Designing a nanobody around an aspartate on a SUI1 domain

An aspartate sits beside a glycine in a short turn between two strands of our target, a SUI1 domain-containing protein from Planctomycetota. Nearby strands carry arginines and glutamates, while a loop and a helix offer more hydrophobic surface.

The target sequence is: MAGLFDGTPLERPVTCSHCNEPVDACACPRDASGEVLLAKDQPVRIRVEKRKKGKHVTVISGIDPVASDLATILKKLKSACAAGGTISDGAIEIQGDHADRVQKELDGLGFRSRIVR

The starting binder is a nanobody of 124 residues: QVQLQESGGGLVQPGGSLRLSCAASGRTFSYFRMGWFRQAPGKGREFVASINSNGDSTDYTDSVKGRFTISRDNAKNTMYLQMNNLKPEDTATYYCARLFRDPFDPGRLVADHWGQGTQVTVSS

Here is the predicted structure of the unmutated complex.
């Protein structure tokens, strides 16, 4: 027989399947649906596009805007490339041809990015 | 979470006008392309119009060019569709959507959030 005190339901707190902490203490990044989405699992693509007057722009797409802070990443990439940039249509744009430097910076942030021609 | 809410639908006679609004929650509205889609009874959802993050590039399906104008106000987190010279063929439920470029195919747009829809009925 279970003890003399009234049944404590053995309800466990909901835990994060990734870090095993309770979800209210979990620090894992999550997408808009509440699912864990680590930087290394985001489908990040780096592409150099030719724009008007032969100018190049490095376009970074696939970074989730809820799980990751696009504005903070933009600031770091602008500084690392010594170039202007913006966020447009869910992508980061850095003026110039900076694909290799951008990939290095994103690797340091935990992303697994791919340069696409 | 991001929420999108359409308004401004209704019943209108052929040749009439309506203005639809899409209100978005959150602080990232200005990062995304926004779009309008519509679905007539018994048909699939079809693209109507889209507008880029800063509002300077628009795209329209052929059947609405010259009649519909998409716009946005990023300070108000709101997108609009001005619909003029409405035709019975425009009758549908209109949805707003948040769009971004497919990282695997940059010519393709992907919708990650949809509104609940607003009904537009064009009938005499």
């Amino acid at each position: 027989m279970a003890g003399l005190f009234d049944g404590t339901p053995l309800e466990r707190p909901v835990t994060c399947s990734h870090c095993n902490e309770p979800v209210d203490a979990c620090a894992c990044p999550r997408d808009a649906s509440g699912e864990v989405l680590l930087a290394k699992d985001q489908p990040v693509r780096i592409r150099v596009e030719k724009r008007k007057k032969g100018k190049h722009v490095t376009v970074i797409s696939g970074i989730d805007p809820v799980a990751s802070d696009l504005a903070t990443i933009l600031k770091k990439l602008k500084s690392a490339c010594a170039a202007g940039g913006t966020i447009s249509d869910g992508a980061i744009e850095i003026q110039g041809d900076h694909a290799d430097r951008v990939q290095k910076e994103l690797d340091g942030l935990g992303f697994r990015s791919r340069i696409v021609r | 979470q991001v929420q999108l809410q359409e308004s401004g639908g209704g019943l209108v006679q052929p040749g009439g006008s309506l203005r639809l609004s899409c209100a978005a929650s959150g602080r990232t509205f200005s990062y995304f392309r926004m779009g309008w889609f519509r679905q007539a009874p018994g048909k699939g959802r079809e693209f109507v119009a889209s507008i880029n993050s800063n509002g300077d590039s628009t795209d329209y399906t052929d059947s609405v060019k010259g009649r519909f104008t998409i716009s946005r106000d990023n300070a108000k987190n709101t997108m609009y569709l001005q619909m003029n010279n409405l035709k019975p063929e425009d009758t549908a439920t209109y949805y707003c959507a948040r769009l971004f470029r497919d990282p695997f195919d940059p010519g393709r747009l992907v919708a990650d959030h949809w509104g609940q829809g607003t009904q537009v009925t064009v009938s005499s």

All structures here are computed, and every verdict on binding is a prediction drawn from them, with nothing measured. Residues are numbered sequentially along each chain, without an antibody numbering scheme.

The aspartate is Asp89. In the starting design, Arg33 in the binder's CDR1 loop forms a salt bridge with it, and Ser53 in CDR2 hydrogen bonds to it. The binder's Tyr31 pairs its backbone with that of target Asp89 and Gly90 and rests against Leu70 and Ile87, while binder Phe32 covers target Pro65 and Gly90. In CDR3, Pro103, Phe104 and Pro106 lie across the target's Pro43, Arg45, Arg47, Ser61 and Gly62. Each round applies mutations chosen by a script to the running best.

Round 1 combines R33A, N52S and F100G, and the result is less likely to bind, by the model. Alanine cannot make the salt bridge of Arg33, while binder Asn52 and Phe100 only graze the target's Asp89 turn to begin with. The variant has no reliable placement on the target, so the loss cannot be traced to any one mutation.

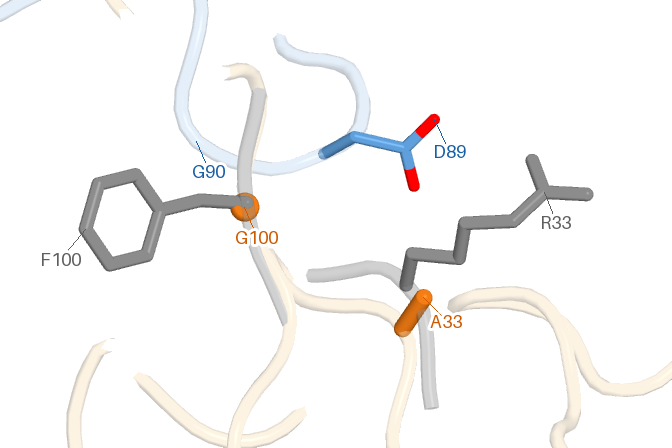
R33A and F100G near target Asp89 and Gly90, with old side chains in gray, new ones in orange and target residues in blue. Each close-up shows one of several predicted models, with close polar atoms joined by dashes; the text follows the consensus of the predictions, so the two can differ.

Round 2 tries Y31W, R98E and P106W, which lower the modelled likelihood of binding. Bulky tryptophans replace residues that lean on target Leu70, Ile87 and Arg47, and the charge reverses at binder position 98, which only brushes target Pro65. Any of these could upset the fit, but the predicted complex is too uncertain to say which.

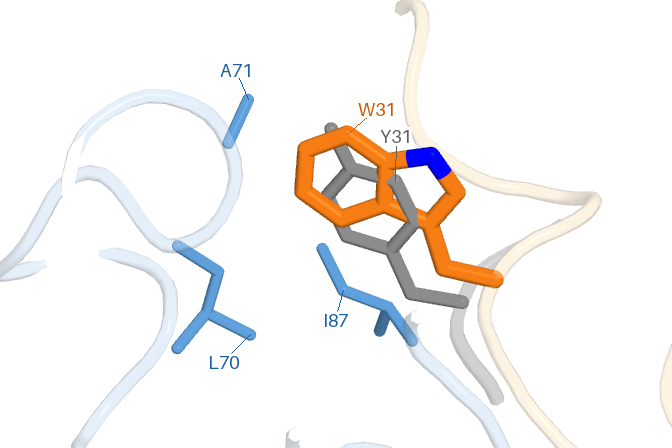
Y31W beside target Leu70, Ala71 and Ile87.

Round 3 makes R33A alone, and the design is far more likely to bind, by the model. Alanine gives up the salt bridge but still sits against target Asp89. Elsewhere, the backbone of binder Pro103 gains a hydrogen bond to target Arg47, and Tyr31 loses touch with target Leu70. A plausible reading is that the long arginine costs more in fit than its charge repays. R33A is carried forward, and the setback in round 1 now points to N52S, F100G or their combination with it.

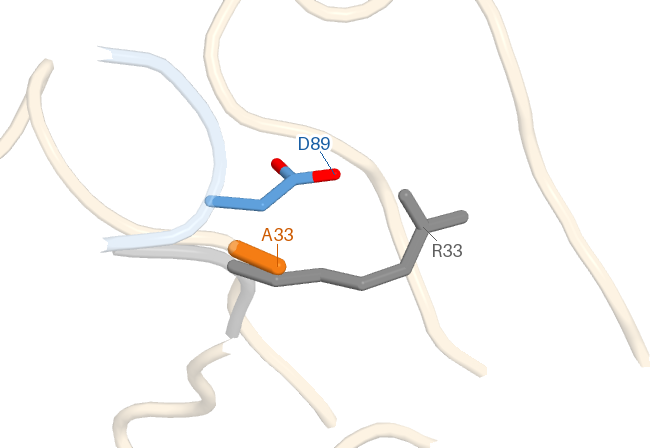
R33A next to target Asp89.

Round 4 changes the same position with A33N, and predicted binding becomes far less likely. Where alanine nestles against target Asp89, asparagine leaves no convincing arrangement of the complex. Both larger, polar residues at binder position 33 fare worse than alanine, which suggests that room here is limited.

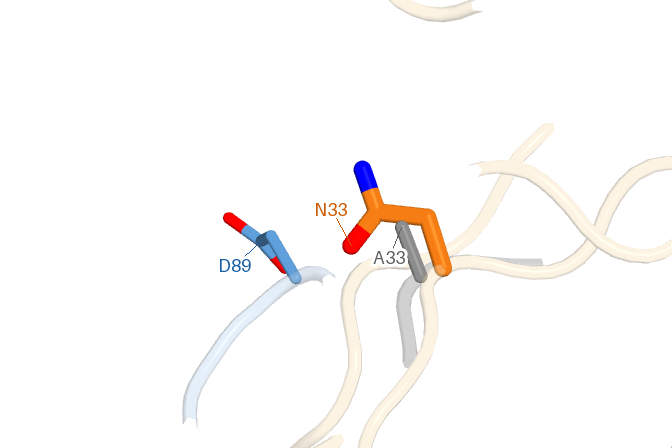
A33N next to target Asp89.

Round 5 introduces S30L in CDR1, and the model finds the variant much less likely to bind. Serine just reaches target Ile87, and leucine finds no lasting partner, although binder Arg101 gains a salt bridge to target Glu93. These contacts do not explain so large a drop.

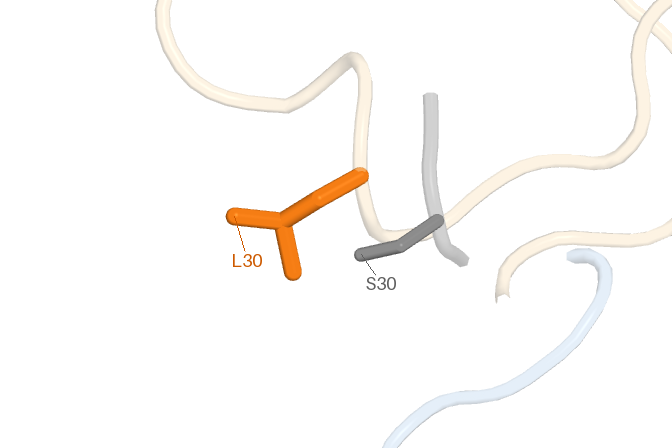
S30L on the binder, with no target residue close enough to be drawn.

Round 6 brings Y31W, F32Y and P103A together, giving a design that is less likely to bind, by the model. Trp31 keeps the backbone pairing and adds target Leu70 and Ala71 to its contact with Ile87, while Tyr32 touches the same residues as phenylalanine. Ala103 keeps the hydrogen bond to target Arg47 but loses proline's fit against Ser61 and Gly62, and binder Ala33 comes away from Asp89. Those losses may outweigh the wider reach of tryptophan.

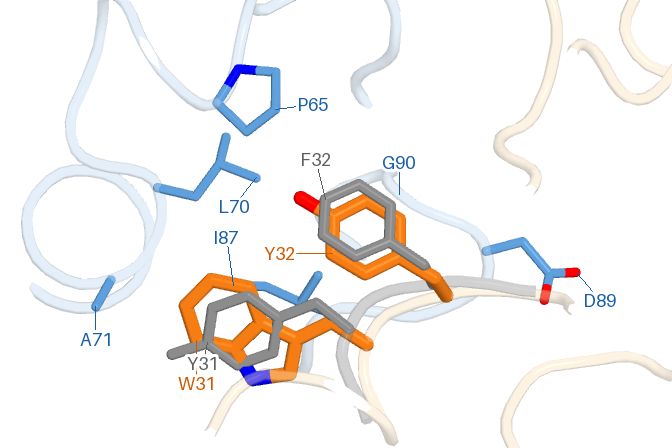
Y31W and F32Y among target Pro65, Leu70, Ala71, Ile87, Asp89 and Gly90.

Round 7 tests P103I by itself, and the predicted chance of binding falls sharply. Proline lies against target Ser61 and Gly62 with its backbone bonded to Arg47, whereas the isoleucine variant cannot be placed with confidence. Isoleucine is hydrophobic too, so the likelier explanation is shape: proline's compact ring restricts the backbone and may hold CDR3 in a suitable bend.

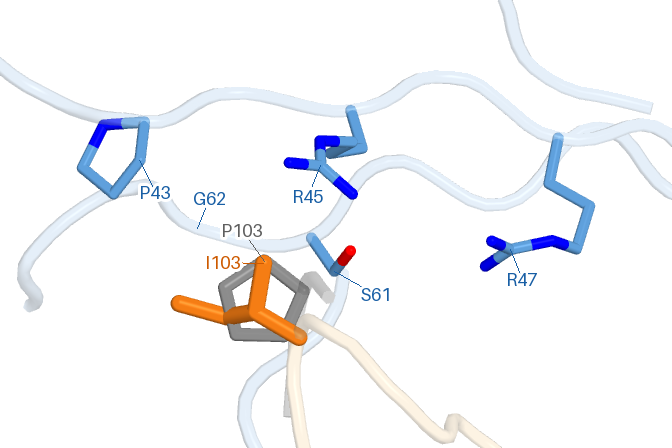
P103I near target Pro43, Arg45, Arg47, Ser61 and Gly62.

Round 8 applies Y31W, P103R and P106G. By the model, this design is far less likely to bind. No dependable complex emerges, so any reason is an inference. Removing both prolines could loosen CDR3, and binder Arg103 would bring positive charge toward the target's Arg45 and Arg47. The running best still carries only R33A.

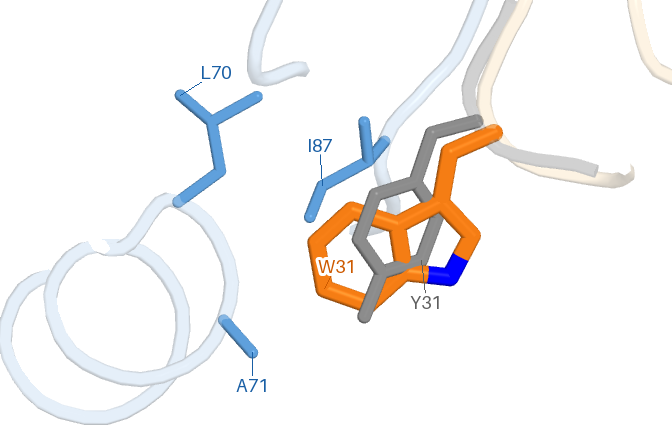
Y31W, laid onto the earlier design's pose, with target Leu70, Ala71 and Ile87.

Round 9 alters CDR3 with F100Q, P106V and L109Y, making the design more likely to bind, by the model. Gln100 settles onto target Pro65 and Gly90, where phenylalanine only skims the turn. Tyr109 presses against target Asp89 and hydrogen bonds to it, something a leucine side chain cannot do, and Val106 keeps proline's contact with target Arg47. Binder Arg101 also gains contact with target Val59 and Ala91, and Pro103 with target Arg45. Polar side chains seem to suit the surroundings of the turn, though no single mutation can take the credit. All three join the running best.

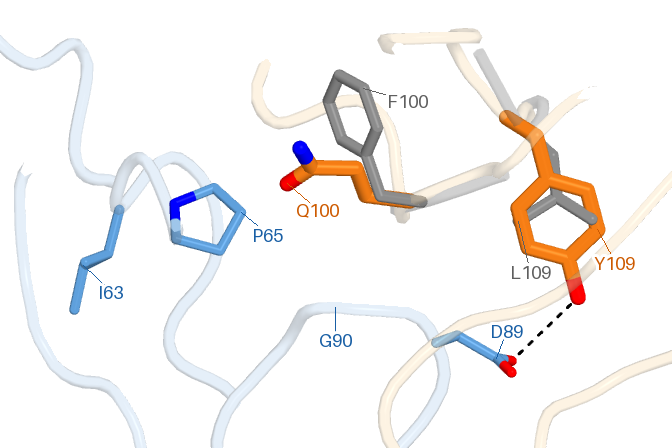
F100Q and L109Y with target Ile63, Pro65, Asp89 and Gly90.

Round 10 combines Y31T, F32N and N52H, and binding is far less likely in the prediction. The aromatic rings that cover target Ile87, Pro65 and Gly90 give way to smaller polar groups, while histidine replaces an asparagine at the fringe of Asp89. Losing that hydrophobic cover is a reasonable suspect, but there is no trustworthy structure to check it against.

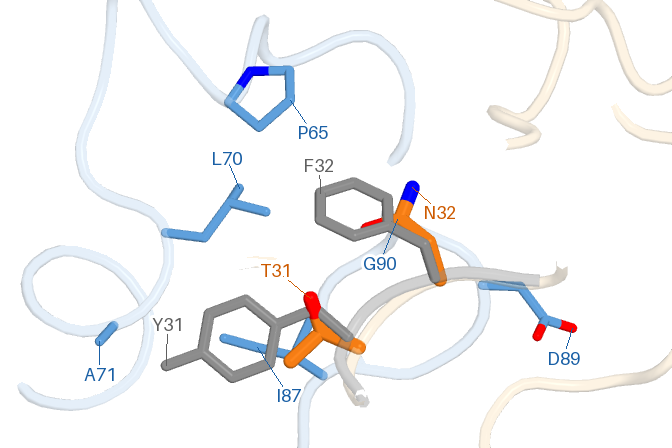
Y31T and F32N, laid onto the earlier design's pose, with target Pro65, Leu70, Ala71, Ile87, Asp89 and Gly90.

Round 11 makes F32Y along with the reversions A33R and V106P, leaving the design much less likely to bind, by the model. Tyr32 and Pro106 keep the contacts of the residues they replace. Arg33 regains its salt bridge and adds a backbone hydrogen bond to target Asp89, but binder Arg101 lifts off target Val59 and Ala91. The effects cannot be separated, yet they agree with round 3: an attractive charge pair need not improve the whole interface.

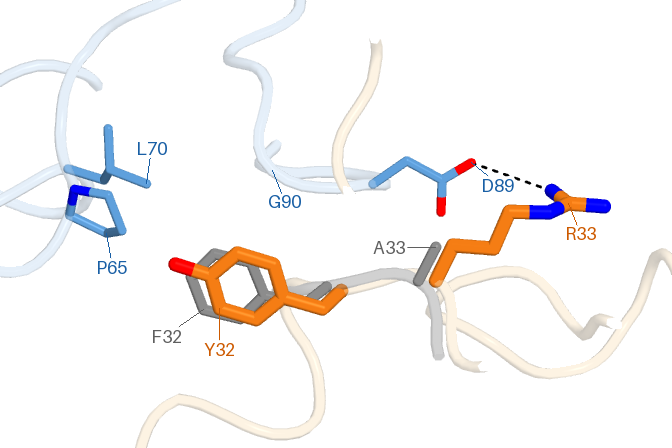
F32Y and A33R with target Pro65, Leu70, Asp89 and Gly90.

Round 12 tries H113I in CDR3, which raises the modelled likelihood of binding. Both histidine and isoleucine make only glancing contact with the target's Ala32 and Val66, and binder Arg101 loses its contact with target Val59. The gain has no evident explanation in these contacts. H113I is carried forward.

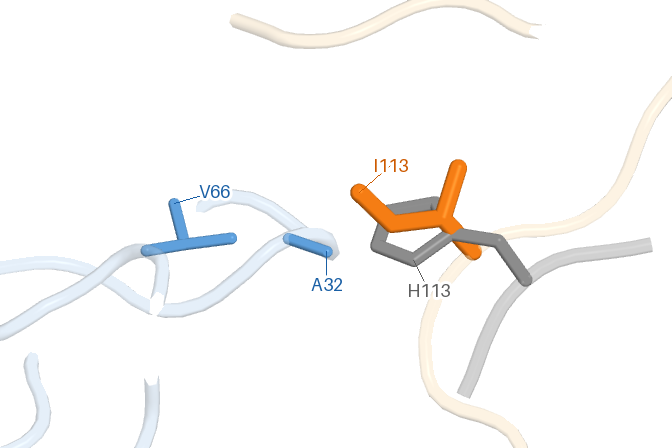
H113I near target Ala32 and Val66.

Round 13 makes R101H, and the model rates the variant far less likely to bind. Arginine forms a salt bridge with target Glu49 and lies along Asp89 and Ala91, despite the nearby positive charge of target Arg51. Histidine keeps the backbone pairing with Asp89 and adds a hydrogen bond to it, but reaches neither Glu49 nor Ala91. The binder's Ala33, Gln100 and Pro103 also lose contacts. Arginine's length and charge appear to help link the turn to the neighboring strands.

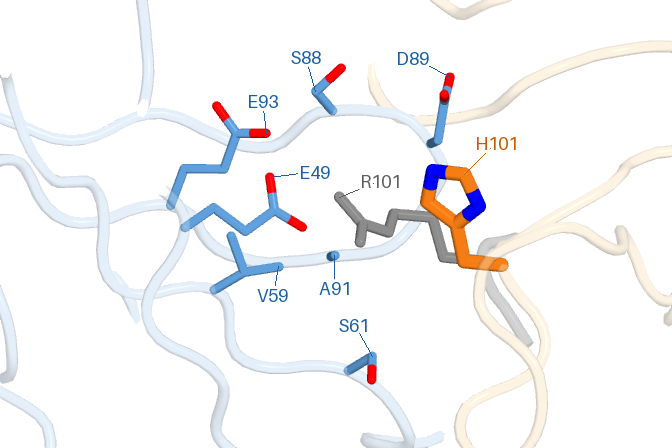
R101H among target Glu49, Val59, Ser61, Ser88, Asp89, Ala91 and Glu93.

Round 14 puts S53Y into CDR2, and the design is about as likely to bind as before, by the model. Tyrosine keeps the hydrogen bond from its own backbone to target Asp89 and trades serine's side-chain hydrogen bonds for packing against Ser88 and Asp89. Binder Arg101 switches its salt bridge from target Glu49 to Glu93 and picks up hydrogen bonds to Ser88. The exchanges seem to cancel, and the running best keeps serine.

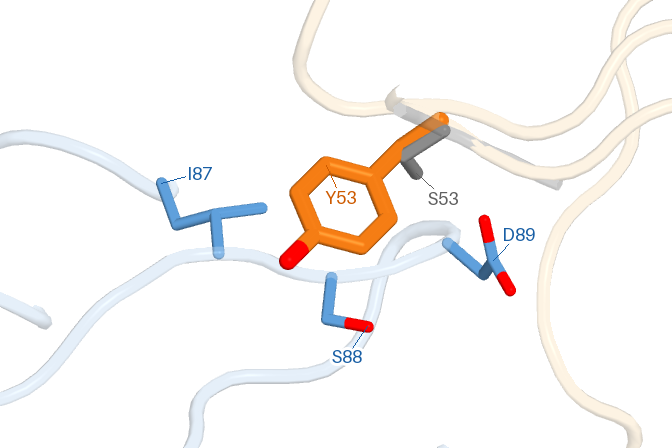
S53Y beside target Ile87, Ser88 and Asp89.

Round 15 tests Q100K, and predicted binding becomes less likely. In the running best, glutamine hydrogen bonds to the backbone of target Ile63 and rests on Pro65 and Gly90. Lysine only brushes this area, even with the target's acidic Asp64 and Asp89 close by. Binder Phe32 also loses target Leu70, though Arg101 regains target Val59. A well-placed amide appears to be worth more here than a complementary charge.

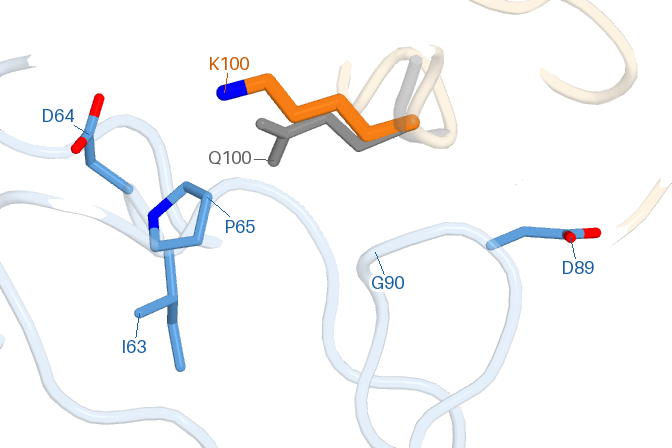
Q100K with target Ile63, Asp64, Pro65, Asp89 and Gly90.

Round 16 combines Y31R, L99F and V106Y, and the variant is far less likely to bind, by the model. A charged side chain replaces the ring lying on target Ala71 and Ile87. Larger rings replace Leu99, at the edge of target Asp89, and Val106, against target Arg47. Misplaced charge or crowding could be responsible, but the binder's position is too uncertain to tell.

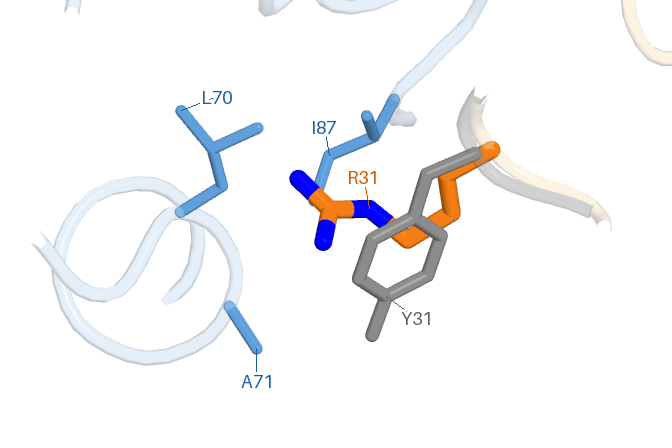
Y31R, laid onto the earlier design's pose, with target Leu70, Ala71 and Ile87.

The best design overall is the one from round 12, carrying R33A, F100Q, P106V, L109Y and H113I. By the model, it is far more likely to bind than the start, and its interface is predicted with confidence.

Its sequence is: QVQLQESGGGLVQPGGSLRLSCAASGRTFSYFAMGWFRQAPGKGREFVASINSNGDSTDYTDSVKGRFTISRDNAKNTMYLQMNNLKPEDTATYYCARLQRDPFDVGRYVADIWGQGTQVTVSS

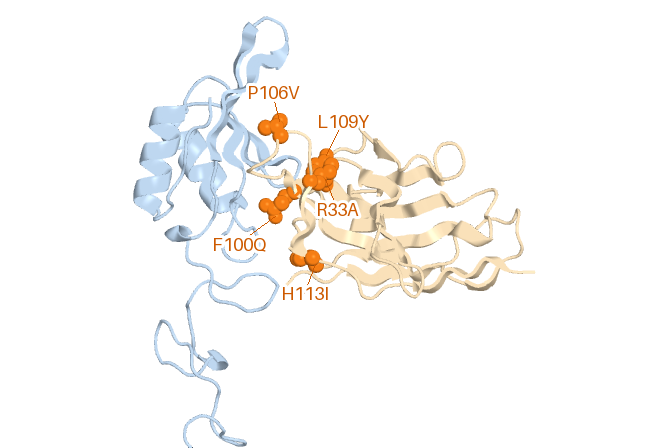
The whole final complex, with the target in pale blue, the binder in pale orange and side chains that differ from the start as orange spheres.

The predictions favor a binder that surrounds target Asp89 with hydrogen bonds, from the backbones of Tyr31 and Arg101 and the side chains of Ser53 and Tyr109, with a small alanine at position 33. Position 53 also accepts tyrosine. Around that center, they favor aromatic rings at binder positions 31 and 32 over the target's hydrophobic patch, glutamine at 100 to reach the backbone of target Ile63, and a long arginine at 101 to reach a target glutamate. Binder Pro103, Phe104 and a compact residue at 106 cover the surface around target Arg45 and Arg47, although Phe104 is never varied. Isoleucine is preferred to histidine at binder position 113 for reasons the contacts leave open.

The single mutations argue against arginine or asparagine at binder position 33, leucine at 30, lysine at 100, histidine at 101 and isoleucine at 103. Removing the CDR1 aromatics or putting a large ring at 106 also looks unfavorable, though that evidence comes only from combinations. On this target, the predictions favor close fit and neutral hydrogen bonds around the aspartate over extra positive charge beside it.